# Fitting a helical minibinder to a MarR family regulator

How can one small protein complement a surface that is both greasy and charged? This site on a MarR family transcriptional regulator from Actinomycetes mixes leucines and aromatic rings with arginines and carboxylates. A binder must cover the nonpolar groups while leaving the charges either solvated or paired.

Target sequence: MTLTFGPQLVGQTEKTLQALLRQALDGTGLDERLWVTLRLANQPDDSTLRARVADLAQFGDADRLVTTLEQRELVANDAPTAAGQALLDSVLARSAELSGPIWTDIPNADAAAQALTELLTRARAALARTARARPAETSD

Starting binder, 82 residues: SAEAERYARILRFRRRMAQEFPPEAQEELEDLFEEIEELIEELKSGNISEEEREELIELIEVLNQIMYSAIVFGWFFGPPAQ

Folding the sequences together gives this model.
């Protein structure tokens, strides 16, 4: 049975994929924010890890997240330790196991991508119009 | 403006992070990068009212959250960059 293309299908798809991400982290001791922080540590950069977490991920608790990974000996000197790298590798392996089968051989994938791209274009245009159409606010 | 410079820095980091993705996945993000960049340039222009500035900031923040989600999905569900 095929669900109708529409907002319920799109929402269910996104939420189901989010649940798979959380399930891959189950048992690792990482929630999504800690995993993202550890993943950012695996990317060399001139800026500090705390700055990258605050700026790139826009997490308001960047110091707490980095400190947690340091205390767990998963990060040192703004980079993953051997244990941190092993944990990243295990999450990657688990994500590949969960994700590979669901994306393989989807029929009409190019047409679906075109339809979703058009939807995104229209939705982002509406978002921009709605944000800018607010009544003028009197300032000082 | 300090906010425009902060957003430009965030956009540069995210463009660099997206280079981890395969080319087709990078292309999927391209329209969003361009949209955010246009809004940042408008914010930098300085010829906007305080209300217009607040509207741009709110929109940029929403688009930044969308970009964060897209990058995280790419990391988790996509193959690593070659």
């Amino acid at each position: 049975m095929t669900l109708t293309f529409g907002p319920q299908l799109v929402g269910q798809t996104e939420k189901t994929l989010q649940a798979l991400l959380r399930q891959a982290l189950d048992g690792t001791g990482l929630d999504e924010r800690l995993w993202v922080t550890l993943r950012l540590a695996n990317q060399p950069d001139d800026s500090t890890l705390r700055a990258r977490v605050a700026d790139l991920a826009q997490f308001g608790d960047a110091d707490r997240l980095v400190t947690t990974l340091e205390q767990r000996e998963l990060v040192a000197n703004d980079a993953p330790t051997a244990a941190g790298q092993a944990l990243l590798d295990s999450v990657l392996a688990r994500s590949a196991e969960l994700s590979g089968p669901i994306w393989t051989d989807i029929p009409n994938a190019d047409a679906a991508a075109q339809a979703l791209t058009e939807l995104l274009t229209r939705a982002r245009a509406a978002l921009a119009r709605t944000a800018r159409a607010r009544p003028a606010e009197t300032s000082d | 403006s300090a906010e425009a410079e902060r957003y430009a820095r965030i956009l540069r980091f995210r463009r660099r992070m997206a280079q981890e993705f395969p080319p087709e996945a990078q292309e999927e993000l391209e329209d969003l990068f361009e949209e955010i960049e246009e809004l940042i340039e408008e914010l930098k222009s300085g010829n906007i009212s305080e209300e217009e500035r607040e509207e741009l900031i709110e929109l940029i923040e929403v688009l930044n959250q969308i970009m964060y989600s897209a990058i995280v999905f790419g990391w988790f569900f996509g193959p690593p960059a070659q």

All structures and binding outcomes here are computed predictions, not measurements.

Initially, binder helix 1 runs along the target's Arg39, Gln43, Asp45, Asp55 and Leu56, and helix 2 meets target Arg124 and Arg132. Helix 3 presents Leu59, Tyr68, Phe73, Trp75, Phe76 and Phe77 to largely nonpolar surfaces. Each mutant is built from and compared with the incumbent, the best design so far, and its mutations are carried forward only if it replaces that design.

## E51N and W75Y

The E51N, W75Y mutant is predicted to bind far more weakly than the starting design and cannot be placed reliably on the target. Binder Glu51 has no stable partner, whereas Trp75, also in helix 3, lies against target Trp35, Val36, Arg39 and Leu40. Tyrosine's smaller ring may cover this patch poorly, though the two mutations are not tested separately.

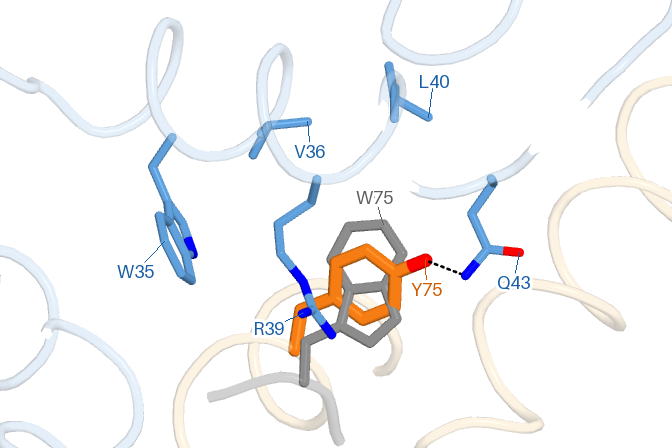
W75Y beside target Trp35, Val36, Arg39 and Leu40, with the old side chain gray, the new one orange and target residues blue. The close-ups each come from a single predicted structure, whose polar contacts are dashed; the discussion ignores those that don't recur across predictions.

## R6K and R9N

Together, R6K and R9N are expected to hurt badly, leaving the binding geometry uncertain. In binder helix 1, Arg6 grazes target Asp55 and Gln58, while Arg9 forms a salt bridge with that aspartate. Lysine keeps its position positive, but asparagine is short and neutral, so losing the ion pair is a plausible contributor.

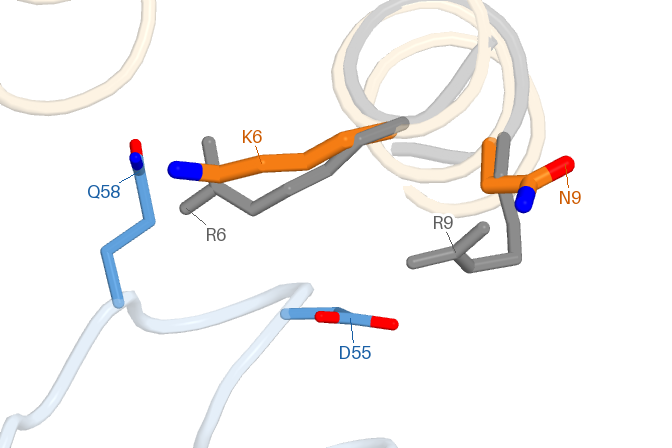
R6K and R9N, superimposed on the incumbent's pose, near target Asp55 and Gln58.

## E50G, E51A and E58N

With E50G, E51A and E58N, the design greatly underperforms in silico, and no trustworthy complex emerges. None of these binder glutamates consistently touches the target, so contacts do not explain the result. Glycine may loosen helix 3, and removing negative charge may reduce attraction to the target's arginines.

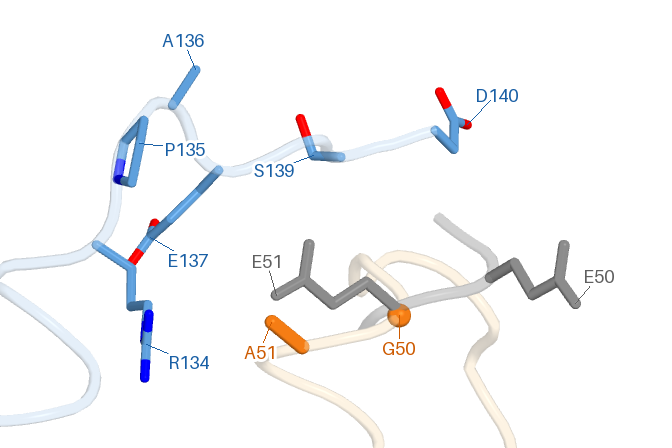
E51A and E50G with the target segment from Arg134 to Asp140.

## E55P, L59N and F76A

Combining E55P, L59N and F76A gives much weaker predicted binding, without a dependable orientation. In the incumbent, Glu55 is peripheral, Leu59 covers target Leu127, Ala128 and Ala131, and Phe76 nestles among target Leu20, Leu21, Ala24, Trp35 and Ser95. Any of the changes could matter: proline disrupts helices, asparagine puts an amide against hydrocarbon, and alanine leaves the ring's space empty.

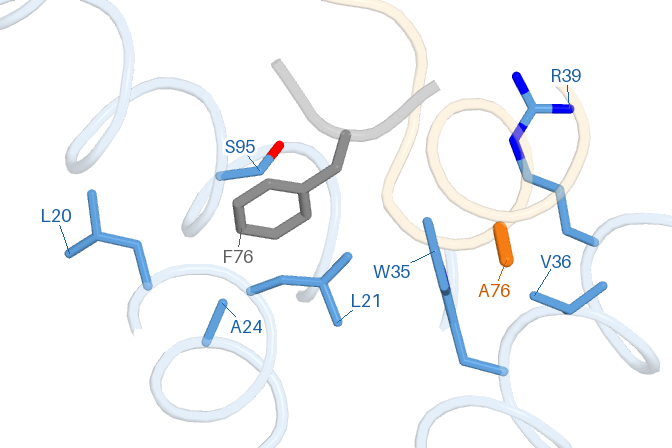
F76A, overlaid on the incumbent's pose, among target Leu20, Leu21, Ala24, Trp35 and Ser95.

## E20Q and E35P

The pair E20Q and E35P is expected to hurt severely, and its placement is unresolved. Binder Glu20 pairs with target Arg39 and hydrogen-bonds to target Gln43; glutamine can form hydrogen bonds but not salt bridges. Binder Glu35 only brushes target Arg124, yet proline lacks a backbone NH and could distort helix 2.

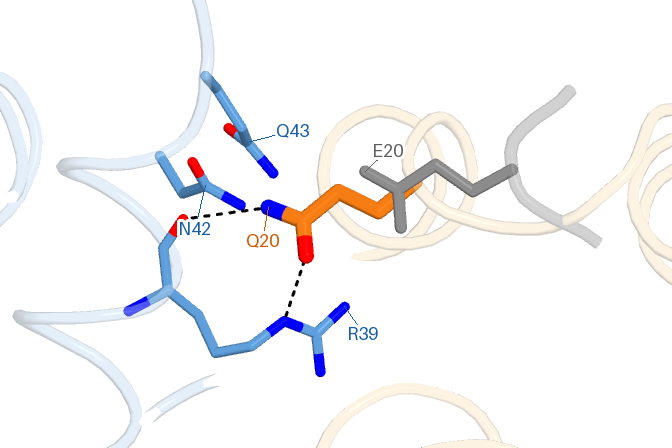
E20Q beside target Arg39, Asn42 and Gln43.

## F13Q, E28Q and F73M

The F13Q, E28Q, F73M mutant is predicted to bind more tightly and becomes the incumbent. Where binder Phe13 rests on target Leu56, Gln13 lies along target Arg52 and hydrogen-bonds to its backbone. Binder Met73 retains the phenylalanine's contact with target Leu17 but not those with Glu14 and Gln18. Binder position 28 has no lasting contact in either form. A polar side chain may suit the surroundings of position 13, although the gain belongs to the whole set.

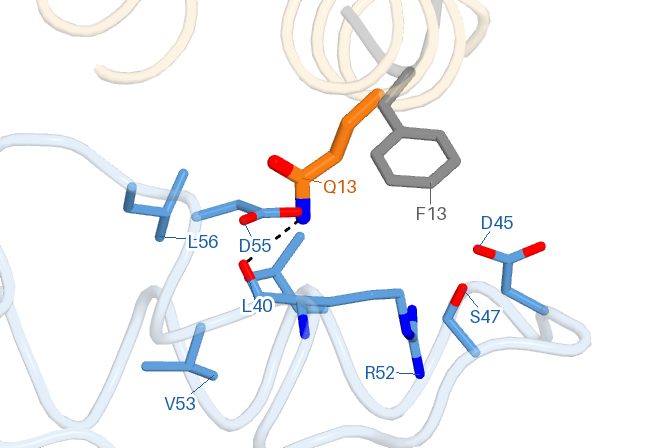
F13Q near target Asp45, Arg52, Asp55 and Leu56.

## R9Q, L56Y and Y68L

Adding R9Q, L56Y and Y68L weakens predicted binding. Binder Gln9 gives up the salt bridge to target Asp55. Binder Tyr68 hydrogen-bonds to target Glu32 and contacts Val36, Leu56, Gln58 and Phe59, whereas leucine reaches only target Ala57. The binder's new Tyr56 settles against target Arg132, apparently without offsetting these losses.

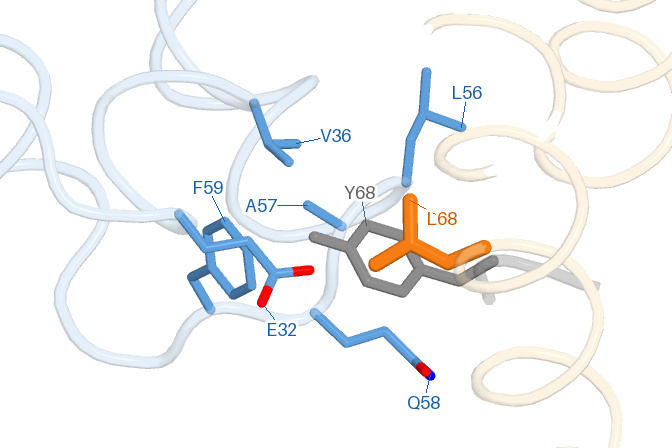
Y68L amid target Glu32, Val36, Ala57 and Phe59.

## R16N and E61V

The mutant carrying R16N and E61V underperforms in silico by a wide margin. Binder Arg16 hydrogen-bonds with target Gln43 and the backbone of Pro44, and Asn16 does neither. Nearby, binder Gln13 and Met17 lose their hold on target Arg52 and Leu40, respectively. Since binder Glu61 has only a glancing contact with target Ala57 to lose, a loosened helix 1 seems the likelier explanation.

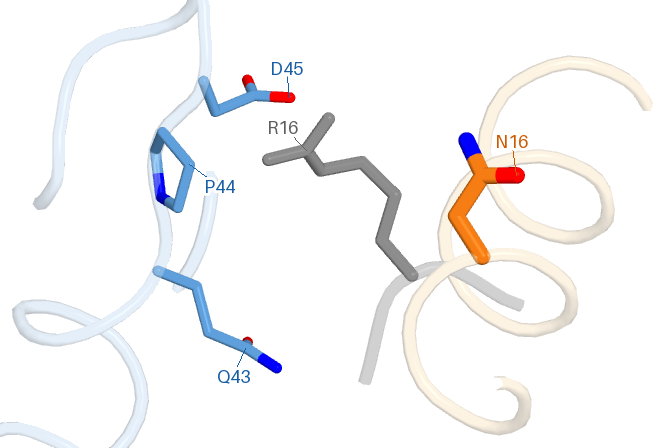
R16N beside target Gln43, Pro44 and Asp45.

## Q13R and M67A

Q13R with M67A is expected to help, and both mutations are carried forward. Binder Arg13 trades glutamine's contacts with target Arg52 for salt bridges to Asp45 and Asp55, a hydrogen bond to Ser47 and contact with Leu56. A long side chain ending in a guanidinium group seems well suited to spanning these carboxylates. Binder position 67 has no regular partner before or after, although an indirect contribution from alanine remains possible.

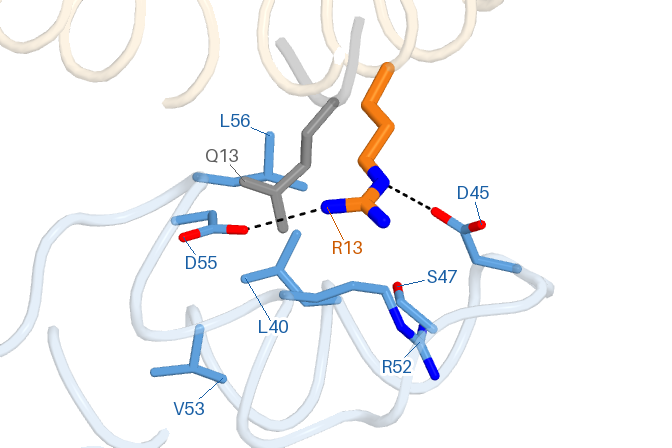
Q13R among target Asp45, Ser47, Asp55 and Leu56.

## R6N, L32S and V62M

After R6N, L32S and V62M, the design is predicted to bind more weakly. Binder Arg6 pairs with target Asp55 in the incumbent, and asparagine forfeits that bridge. On helix 2, Ser32 replaces leucine's packing against target Arg124 with a hydrogen bond, which may be worth little in competition with water. Binder Met62 makes fuller contact with target Leu127 than valine does, but an added contact need not mean a net gain.

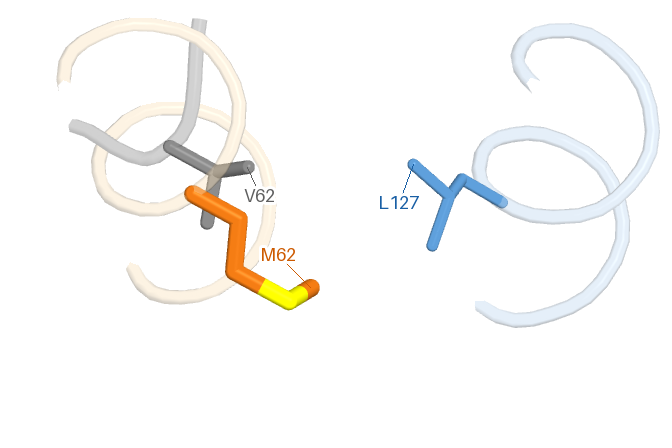
V62M next to target Leu127.

## L32M, F76W and F77V

Introducing L32M, F76W and F77V is expected to hurt greatly, and yields no credible binding mode. Binder Phe76 occupies the patch around target Leu21, Phe77 meets target Leu17, Leu20, Ser99 and Trp103, and Leu32 leans on target Arg124. All the replacements are hydrophobic, which suggests that shape matters: tryptophan may crowd its site, while valine may fall short.

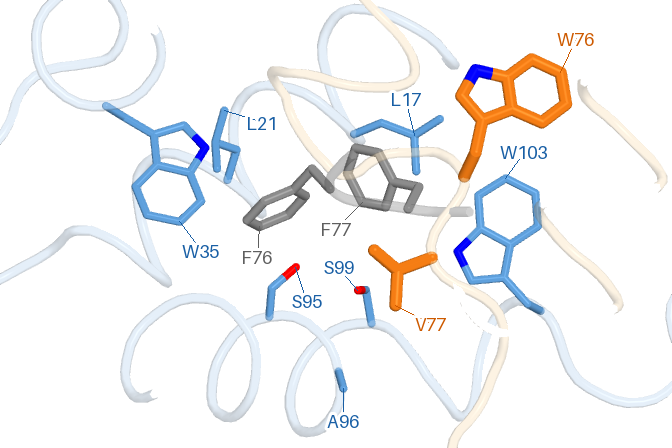
F77V and F76W near target Leu17, Leu21, Trp35, Ser99 and Trp103.

## R9S, E51D and N64S

The R9S, E51D, N64S mutant underperforms in silico. All three binder positions are marginal in the incumbent. Ser9 gains a hydrogen bond to target Asp55, Asp51 loses a faint contact with target Arg134, and Ser64 stays at the edge of target Gln58. Elsewhere, contacts both form and break, and binder Arg6 loses its salt bridge to target Asp55. These mixed changes offer no clear cause.

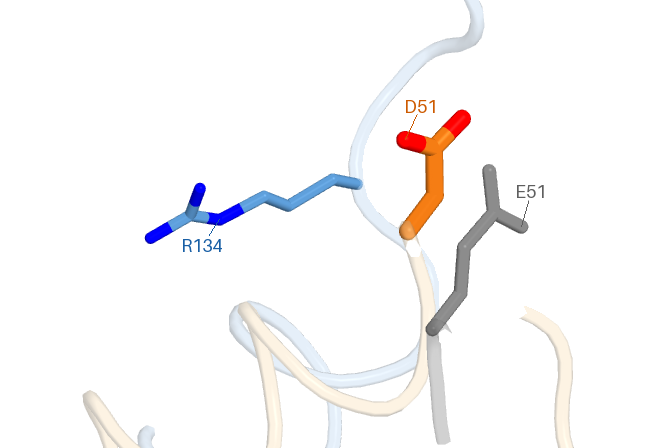
E51D near target Arg134.

## E20D, L63F and Y68V

E20D, L63F and Y68V leave predicted binding about the same, so the incumbent stays. Binder Asp20 misses the salt bridge to target Arg39, and Val68 keeps target Ala57 but loses Val36 and Phe59. Meanwhile, binder Phe63 extends across target Arg124 and Leu127, and binder Val72 picks up target Val36. Gains may balance losses, and Tyr68 appears replaceable in this context.

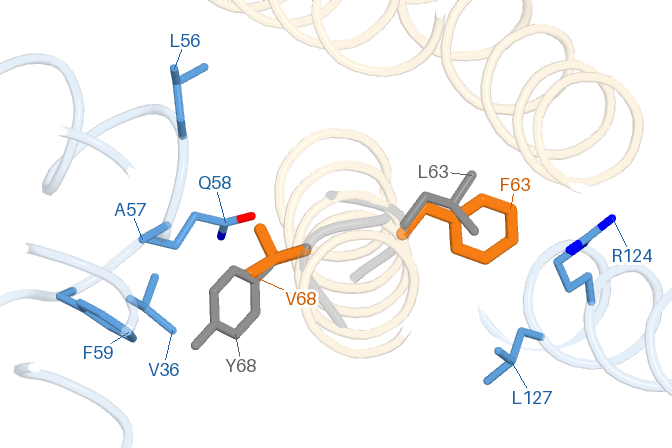
Y68V and L63F with target Val36, Ala57, Phe59, Arg124 and Leu127.

## R13H, L32N and F77L

The combination of R13H, L32N and F77L is predicted to bind more weakly. Binder His13, shorter and mostly neutral, still touches target Leu56 but loses the links to Asp45, Asp55 and Ser47. Binder Asn32 scarcely reaches target Arg124, and Leu77 no longer meets target Leu17 or Leu20. Each change thins the interface, so all may contribute.

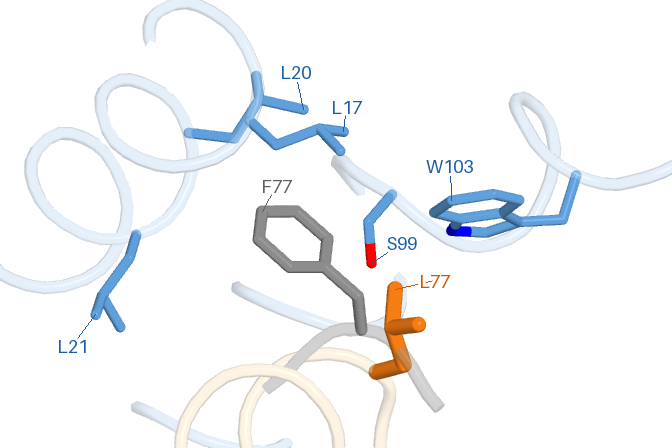
F77L beside target Leu17, Leu20, Ser99 and Trp103.

## F76K and F77Y

With F76K and F77Y, predicted binding falls sharply. Binder Lys76 finds a salt bridge to target Glu32 and keeps Leu21, but abandons Leu20, Ala24 and Ser95. Binder Tyr77 hydrogen-bonds to target Glu14 and touches Leu17 and Gln18, leaving Leu20, Ser99 and Trp103. The new polar bonds probably cannot repay the lost burial of nonpolar surface.

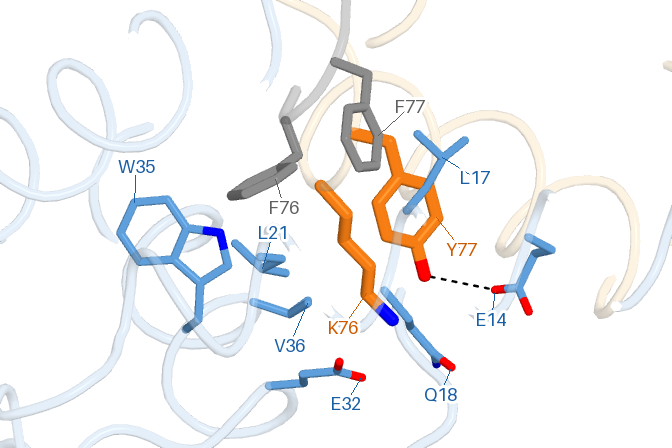
F77Y and F76K among target Glu14, Leu17, Gln18, Leu21 and Glu32.

## Y7F, R14L and V62Q

The Y7F, R14L, V62Q mutant underperforms heavily in silico. Binder position 7 has no persistent target contact either way. Binder Leu14 loses arginine's hydrogen bond to the backbone of target Leu56, and Gln62 meets target Arg124 where valine skims Leu127. The whole binder shifts, breaking the salt bridges from its Arg13 to target Asp55 and from its Glu35 to target Arg124. This displacement may matter more than any local loss.

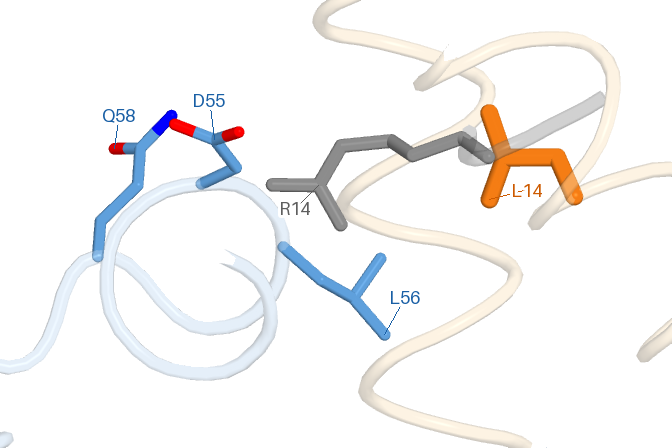
R14L near target Asp55, Leu56 and Gln58.

## R14Q, E20D and Q65S

With R14Q, E20D and Q65S, the mutant outperforms the incumbent in silico and replaces it. Binder Gln14 and Ser65 lose hydrogen bonds to target Leu56 and Gln58, respectively, so losing Arg14's bond is unlikely by itself to explain the preceding result. Binder Asp20 now keeps the bridge to target Arg39 and both hydrogen-bonds to and rests against Gln43, unlike in the earlier E20D mutant. Binder Ile10 gains contact with target Ala57, and Arg13 with target Arg52. Helix 1 may seat better, but no single mutation can be credited.

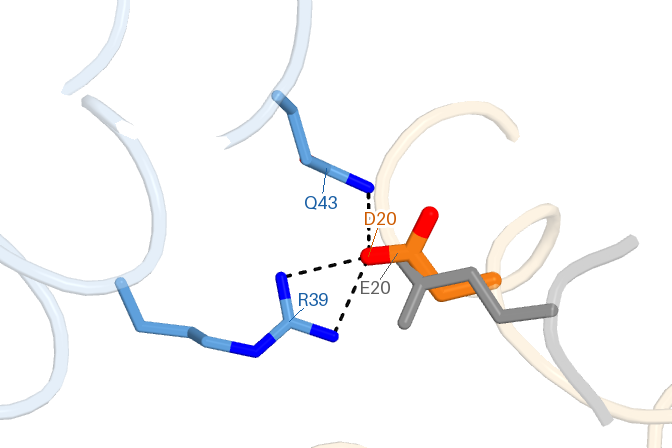
E20D beside target Arg39 and Gln43.

## The resulting design

This last mutant is the best overall, with a confidently modelled interface and much tighter predicted binding than the starting design. It carries F13R (by way of glutamine), R14Q, E20D, E28Q, Q65S, M67A and F73M.

Final sequence: SAEAERYARILRRQRRMAQDFPPEAQEQLEDLFEEIEELIEELKSGNISEEEREELIELIEVLNSIAYSAIVMGWFFGPPAQ

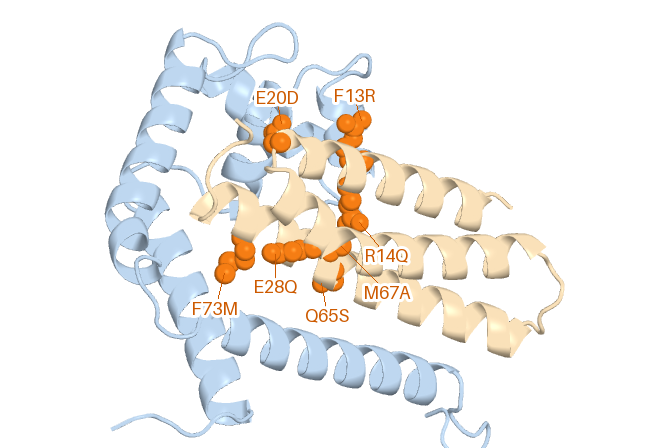
The final complex, with the target pale blue, the binder pale orange and side chains that differ from the start as orange spheres.

## What the target asks of a binder

On binder helix 1, the predictions favor complementary charges: arginine at 13 between target Asp45 and Asp55, arginine at 16 along the target's Gln43 to Asp45 loop, and a carboxylate at 20 facing target Arg39.

On helix 3, they favor closely fitted nonpolar groups: Trp75 against target Arg39 and Leu40, Phe76 against target Leu21, Ala24 and Trp35, and Phe77 against target Leu17 and Leu20. Binder Leu59 covers the patch around target Leu127, while Leu32 on helix 2 lies against target Arg124, and binder glutamates pair with the target's arginines nearby. Binder positions 68 and 73 can accept valine and methionine, respectively, alongside other changes.

Because the mutations come in groups, advice on any one position is an inference. With that caution, the predictions favor keeping proline and glycine out of the helices, avoiding short polar replacements for the interface leucines, and preserving both the size and the nonpolar character of the binder's rings at 75 to 77.